# A nanobody against a Coriobacteriia transcriptional regulator

The chemical problem at this site is to cover aromatic and aliphatic side chains without stranding the polar groups interspersed among them. Those greasy surfaces, amides and charges are spread over helices, strands and loops of the target, a transcriptional regulator from Coriobacteriia (possibly a single domain of it).

Target sequence: MAYDFKKEFRELYRPSGKPGVVTVPPMSYVAVRGKGDPNAEGGEYQNALPLLYGVAYAIKMSKKGPREIEGYFDFVVPPLEGFWWQDRADGGIDYARKDDFNFISCIRLPDFVTREDFDWAVSEAAAKKKLDFSAVELLRVD

Starting nanobody (VHH): DVQLVESGGGLVQPGGSLRLSCAASESLFEYFFWAWYRQGPGEQRELVAVIMPPDRTDYADSVKGRFTISRDNAKNMVYLLMSNLRPEDTAVYYCNRIFGDPWGQGTQVTVSS

The predicted pose of the binder on its target:
């Protein structure tokens, strides 16, 4: 059975009704930062999707391939997460200003992923998809 | 090519509740911003609620605390749960992607004693 982040860390994704202390483990993500209209075909947001999933699936599918990742376990690719904002003096969002969005889109990676594993996954995904992966980064959050 | 079908409107007394539904024919449904808008008689269409990936929401000040937007990615459905309805909430309600075109027919909500 593949590891499922939402099932294993349920209290992080869906808060319980009881008071308590939640220990937040370190988290790693494949991420892309960008700008522009989130619904634009060919825009940076939509173009980031195949980059993110390409890397995440390269790591997941390494179980079948030539690279042996130390500490690997099979997992379900988690849902896309996103952070959205505009550069406004009031700190708010004007939803009529479609081109003024900034974003970070990310997918959580398992803790076994090293920088070397990530770099391999980016190269593997780039070879398969023939897309520009230069915007892809490894984001670590404590 | 996007089809939007709103439903769940009706006549309700002040203080009542309604749940609006929106069926969207969109293959990238979970990756778009979805929104509810409303248009009162003689008024411009106004943004009421937004849901952004994965599930961040935002609301017009006039409906905060009373309305809840949600979605079901498996069914390509957007919802608007409206509670503590007021006469000023009377409008045709529409769903769409943010900046989307075309529009559905909407669903009428009438709040009247």
């Amino acid at each position: 059975m593949a590891y499922d982040f939402k099932k294993e860390f349920r209290e992080l994704y869906r808060p319980s009704g009881k008071p308590g202390v939640v220990t937040v483990p370190p988290m790693s993500y494949v991420a892309v930062r960008g700008k522009g209209d989130p619904n634009a075909e060919g825009g940076e947001y939509q173009n980031a999707l195949p980059l993110l999933y390409g890397v995440a699936y390269a790591i997941k599918m390494s179980k079948k391939g030539p690279r042996e990742i130390e500490g690997y376990f099979d997992f379900v690719v988690p849902p896309l997460e996103g952070f959205w904002w505009q550069d406004r003096a009031d700190g708010g969002i004007d939803y009529a200003r479609k081109d003024d969005f900034n974003f970070i889109s990310c997918i959580r990676l398992p803790d076994f992923v090293t920088r070397e594993d990530f770099d391999w996954a980016v190269s593997e995904a780039a070879a398969k998809k023939k897309l520009d992966f230069s915007a892809v980064e490894l984001l670590r959050v404590d | 090519d996007v089809q939007l079908v709103e439903s769940g409107g009706g006549l309700v007394q002040p203080g009542g509740s309604l749940r609006l539904s929106c069926a969207a024919s969109e293959s990238l449904f979970e990756y778009f911003f979805w929104a509810w808008y409303r248009q009162g008689p003689g008024e411009q269409r106004e943004l009421v609620a937004v849901i952004m990936p994965p599930d961040r929401t935002d609301y017009a000040d006039s409906v905060k605390g009373r309305f809840t937007i949600s979605r079901d990615n498996a069914k390509n459905m957007v919802y608007l749960l409206m509670s503590n309805l007021r006469p000023e909430d009377t409008a045709v309600y529409y769903c769409n992607r943010i900046f989307g075109d075309p529009w559905g027919q909407g669903t009428q909500v009438t709040v009247s004693s």

All structures and binding outcomes here are computed, with no affinity measurements behind them. Residues are numbered sequentially along each chain, not by an antibody scheme.

In the starting model, the binder's CDR1 places Y31 against the target's L49, Y53 and L80, and F33 against the target's P38, W84 and F101. The target's Y95 is surrounded by binder residues L47, V50, M52, D58, I98 and F99. Each candidate is built on, and compared with, the working design, meaning the best one so far.

## CDR3, CDR1 and the target's loops

The first candidate carries I98L in CDR3, and is predicted to be advantageous. Isoleucine packs on the target's Y95 and makes a backbone hydrogen bond to its N39. Leucine keeps both and also reaches the target's K98 and F101, perhaps because branching one carbon further from the backbone puts its bulk nearer to them. This candidate becomes the working design.

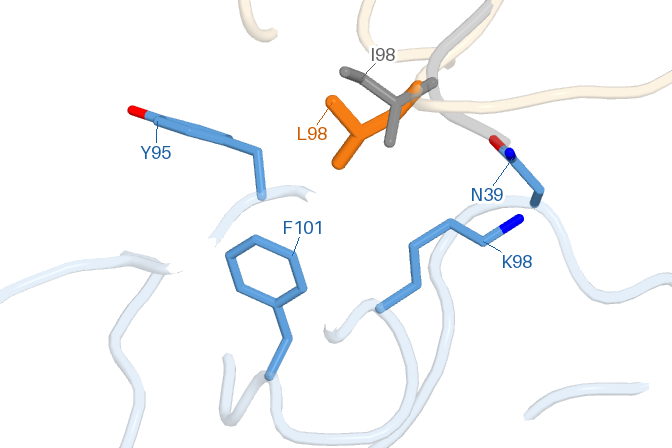
I98L beside target residues N39, Y95, K98 and F101, with the old side chain gray, the new one orange and the target blue, as in all the close-ups. Throughout, dashed lines are the polar contacts of just the one model drawn; the discussion ignores those that don't recur across predictions.

Combining L28I, F32Y and F33I in CDR1 is predicted to be neutral. Position 28 only grazes the target's Q46 either way, and tyrosine at 32 loosens the packing on the target's N39. Isoleucine at 33 holds the target's W84 but gives up P38 and F101. New packing of the binder's M52 on W84 may compensate. The working design is unchanged.

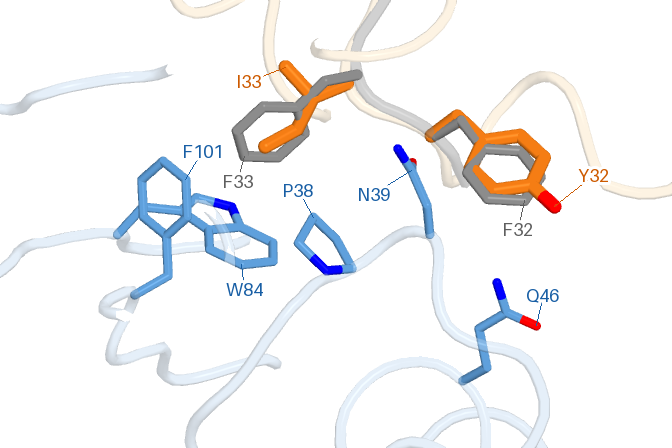
F33I and F32Y with target residues P38, N39, Q46, W84 and F101.

F99G, in CDR3, is predicted to be tolerated. The phenylalanine packs on the target's Y95 and A96 and hydrogen-bonds through the backbone to its K98, whereas glycine just brushes K98. The binder's L98 loses its contacts with the target's N39 and F101, while binder F33 and R97 gain backbone hydrogen bonds to N39. The loops seem to trade one set of contacts for another, and the mutation is not adopted here.

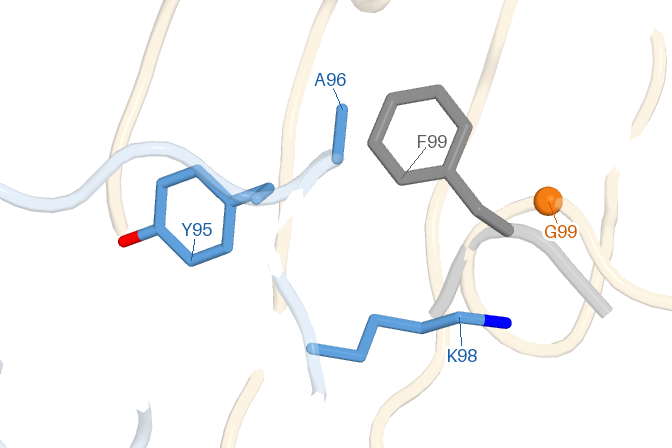
F99G with target residues Y95, A96 and K98.

## The helical patch and CDR2

With Y31R in CDR1 and R56K and D58N in CDR2, the modelled interaction gets much weaker. No reliable pose emerges, so only the old contacts offer clues. Arginine brings a charge to where the tyrosine lies on the target's L49, Y53 and L80, and asparagine alters the hydrogen-bond partner of the target's Y95. The binder's R56 has little contact to lose. The effects cannot be separated, and the candidate is dropped.

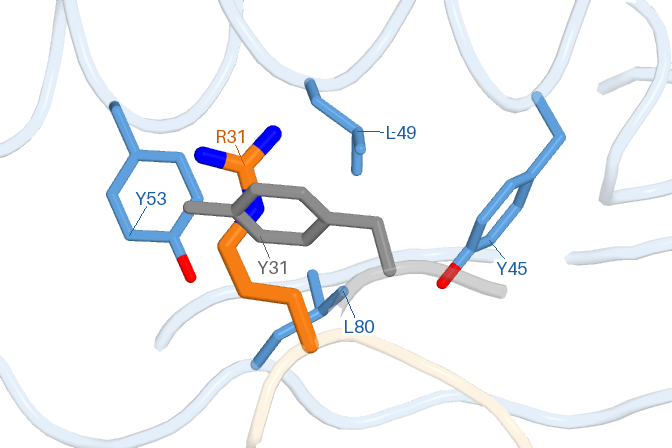
Y31R with target residues Y45, L49, Y53 and L80.

Pairing M52D in CDR2 with L98I in CDR3 gives a large predicted loss. Isoleucine again falls short of the target's K98 and F101, undoing the earlier gain. Methionine at 52 skims the target's Y95, while aspartate finds no lasting partner and may be poorly suited to such aromatic surroundings. New packing by binder F32 on target Q46, and binder R97 on target N39, does not make up the difference. Neither mutation is kept.

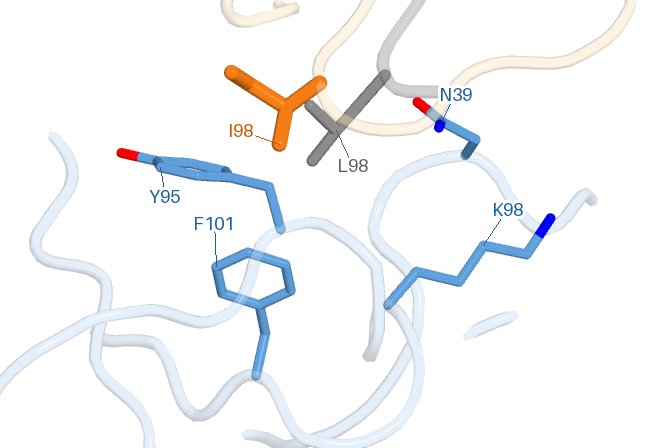
L98I with target residues N39, Y95, K98 and F101.

Y31H, R56N and D58M together are predicted to be strongly deleterious, and leave the binding pose unresolved. Histidine is aromatic, but smaller and more polar than the tyrosine covering the target's L49, Y53 and L80. Methionine cannot reproduce the aspartate's hydrogen bond to the target's Y95. Either could matter, as could the change at 56, and all three are discarded.

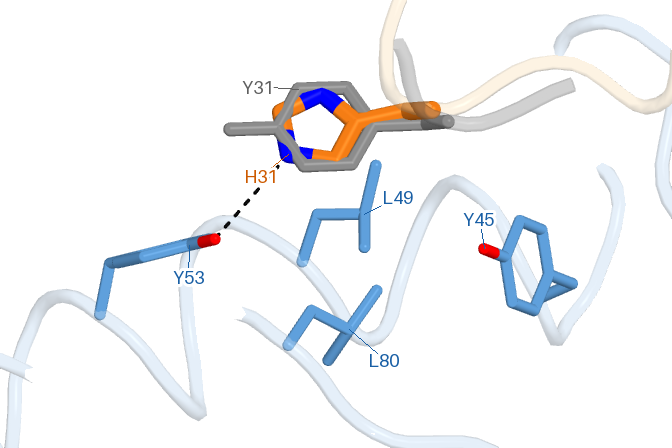
Y31H with target residues Y45, L49, Y53 and L80.

A candidate with P53F in CDR2 and L98Q in CDR3 is predicted to be highly damaging. It has no dependable pose. The binder's proline sits lightly against the target's Y45 and G82, where a phenyl ring may not fit, and replacing it could also reshape the loop. Glutamine puts a polar amide where leucine packs on the target's Y95, K98 and F101. The working design stands.

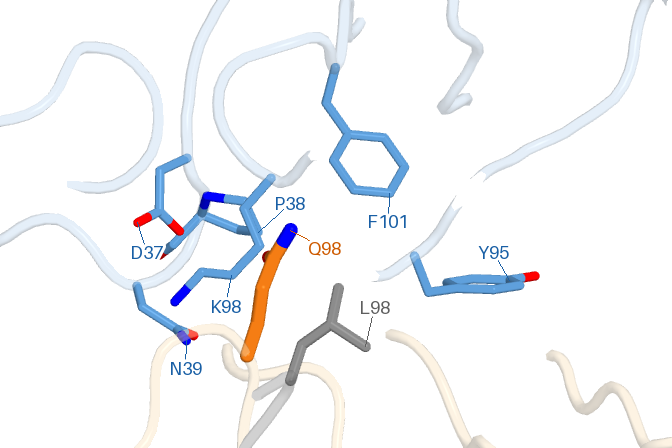
L98Q, laid onto the earlier design's pose, with target residues D37, P38, N39, Y95, K98 and F101.

## CDR1 and the edge of the site

The CDR1 pair Y31S and F32M brings a large predicted loss and is set aside. Serine retains the backbone hydrogen bond to the target's Y45 and packing on its L49, but no longer spans Y53 and L80. Methionine at 32 makes only glancing contact with the target's N39 and Q46. Further away, the binder's F33 and L98 both let go of the target's F101, although binder F99 picks it up.

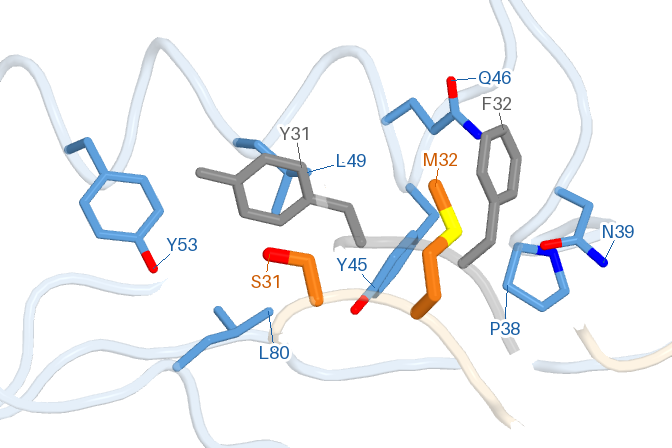
Y31S and F32M with target residues P38, N39, Y45, Q46, L49, Y53 and L80.

E30R, also in CDR1, is predicted to be neutral. The glutamate has no persistent target contact, and arginine merely grazes the target's P79. Reversing a charge probably matters little when it has no close partner. The working design keeps glutamate.

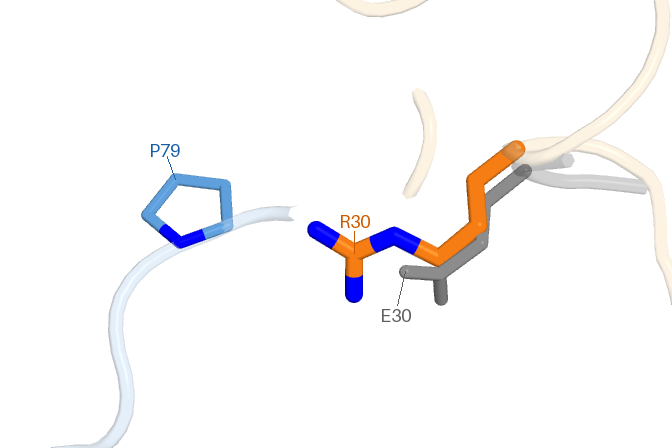
E30R with target residue P79.

F32M on its own is predicted to be tolerated. Methionine packs on the target's N39 as phenylalanine does, so this contact appears not to need a ring. The mutation is not carried forward, but it points to Y31S as the likely cause of the loss when the two are combined.

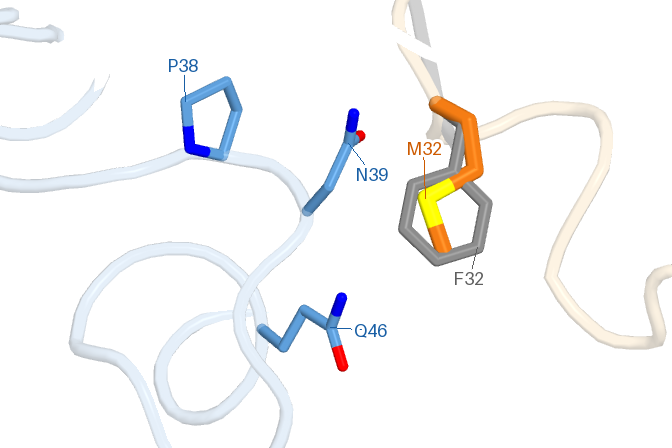
F32M with target residues P38, N39 and Q46.

## The strand around G82 and the flanking contacts

When F32L, P54N and F99G are made together, one in each CDR, the modelled interaction gets stronger. Leucine preserves the packing on the target's N39. Position 54 exchanges proline's packing on the target's E81 for a light touch on G82, and glycine at 99 again gives up the target's Y95 and A96. The binder's F33 gains packing on Y95 and a backbone hydrogen bond to N39, binder L28 settles on target Q46, and binder L98 loses target N39 and F101. F99G alone is neutral, so the gain presumably involves the other mutations or their combination. All three enter the working design.

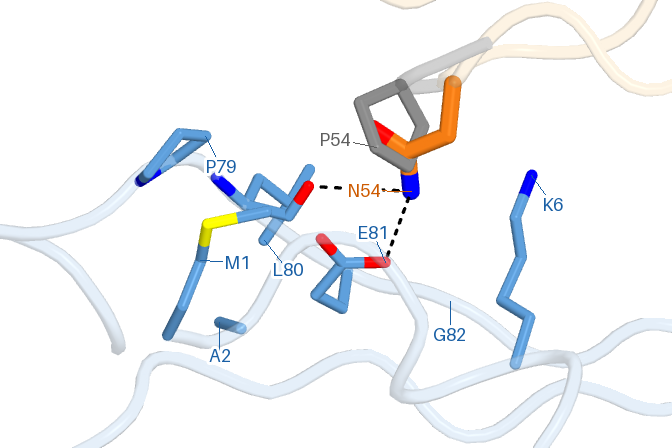
P54N with target residues M1, A2, K6, P79, L80, E81 and G82.

F33S, N54R and R56D are predicted to be severely damaging as a set. The model settles on no clear pose. Serine removes a ring that now contacts the target's P38, W84, Y95 and F101, a plausible cost even though isoleucine is tolerated there in an earlier combination. The two CDR2 mutations change the charges at positions with little or no target contact, and their share is unknown. None is retained.

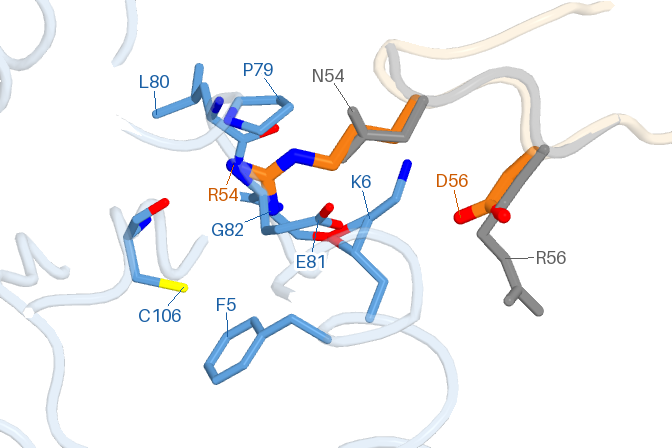
N54R and R56D, laid onto the earlier design's pose, with target residues F5, K6, P79, L80, E81, G82 and C106.

Introducing two aspartates, Y31D and N54D, makes the modelled interaction much weaker. The binder's D31 keeps tyrosine's hydrogen bonds to the target's Y45 and Y53 and still packs on L49 and Y53, but loses L80. Holding a carboxylate against this greasy patch is probably costly, and binder D54 brushes the target's like-charged E81. The binder's F33 also leaves the target's Y95. Despite a new hydrogen bond from binder R56 to the backbone of target G82, the pair is rejected.

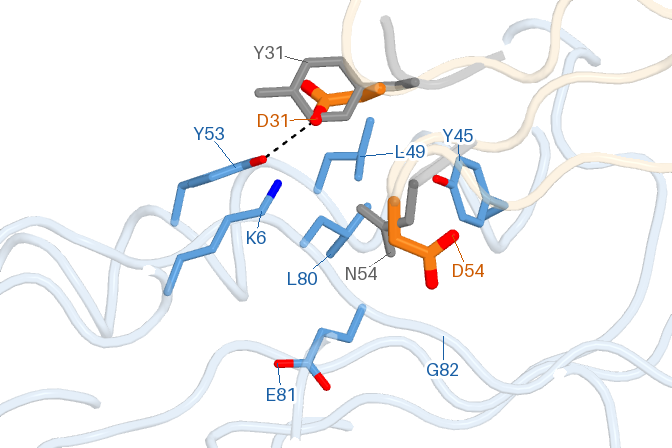
Y31D and N54D with target residues K6, Y45, L49, Y53, L80, E81 and G82.

Y31F is predicted to be neutral. Phenylalanine loses the hydrogen bond to the target's Y53, yet keeps the backbone bond to its Y45 and the packing on L49, Y53 and L80. This suggests that the hydrophobic ring matters more than the hydroxyl. Tyrosine stays in the working design.

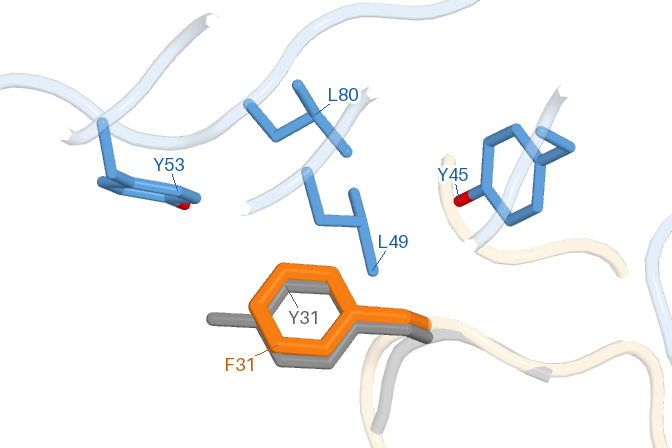
Y31F with target residues Y45, L49, Y53 and L80.

E30R combined with D55G in CDR2 is predicted to be beneficial. Neither position holds a steady target contact before or after. Elsewhere, binder Y31 gains packing on target Y45, while binder L28 and M52 lose packing on target Q46 and Y95, respectively. The contacts do not readily explain the gain, though removing two acidic groups or loosening CDR2 might help. E30R alone is neutral in an earlier background and D55G is not tested alone, so the credit stays with the pair. Both are carried forward.

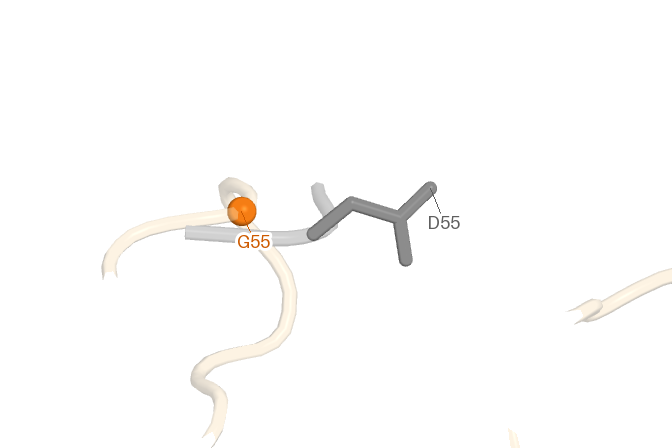
D55G, with no target residue close enough to be drawn.

L32F, F33Y and D58Y give a large predicted loss, with no trustworthy pose. Phenylalanine at 32 restores the starting residue, which packs on the target's N39 in earlier designs. Tyrosine at 33 adds a hydroxyl among the target's P38, W84, Y95 and F101, and at 58 it replaces the small hydrogen-bond partner of Y95 with a bulky ring. Crowding is one possible reading, and the candidate is not taken up.

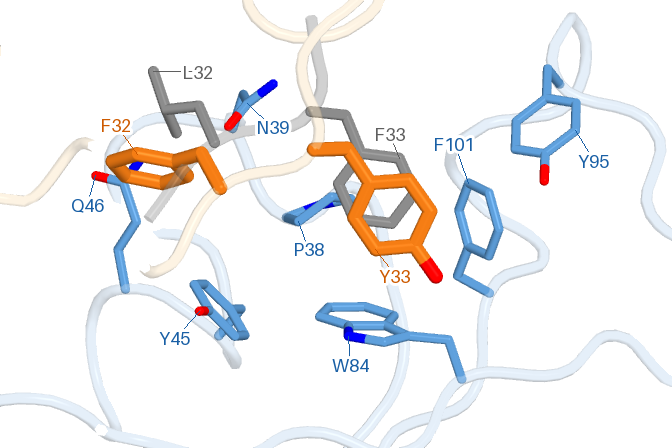
F33Y and L32F with target residues P38, N39, Y45, Q46, W84, Y95 and F101.

## The assembled interface

The best design overall carries E30R, F32L, P54N, D55G, I98L and F99G, and shows a large predicted gain over the start.

Final nanobody: DVQLVESGGGLVQPGGSLRLSCAASESLFRYLFWAWYRQGPGEQRELVAVIMPNGRTDYADSVKGRFTISRDNAKNMVYLLMSNLRPEDTAVYYCNRLGGDPWGQGTQVTVSS

Its interface is modelled with confidence. The binder's M52, P53 and N54 pack on the target's W84, and N54 hydrogen-bonds to the backbone of target G82. In CDR3, R97 and L98 make backbone hydrogen bonds to the target's N39 and K98, respectively.

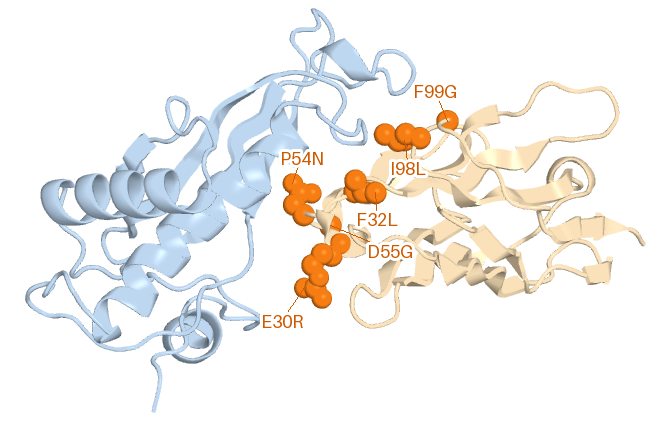
The final complex, with the target pale blue, the binder pale orange and the side chains that differ from the start as orange spheres.

## What this target wants

The predictions favor hydrophobic cover on two patches. For the target's Y45, L49, Y53 and L80, that means tyrosine or phenylalanine at binder position 31. Around the target's W84, Y95 and F101, it means a nonpolar residue at binder position 33, phenylalanine in the best design, and leucine over isoleucine at 98. They also favor keeping the binder's D58, which hydrogen-bonds to the target's Y95, and its M52 and P53, although these are changed only alongside other residues.

There is more latitude elsewhere on the binder. Phenylalanine, methionine and leucine at 32 can all pack on the target's N39, and position 99 needs no side chain. Asparagine at 54, and arginine at 30 with glycine at 55, are favored as parts of combinations.

The predictions argue against small, polar or charged residues at binder position 31. With less certainty, they also discourage polar replacements at 33, 52 and 98, a bulky ring at 53, a charge at 54, and giving up the aspartate at 58.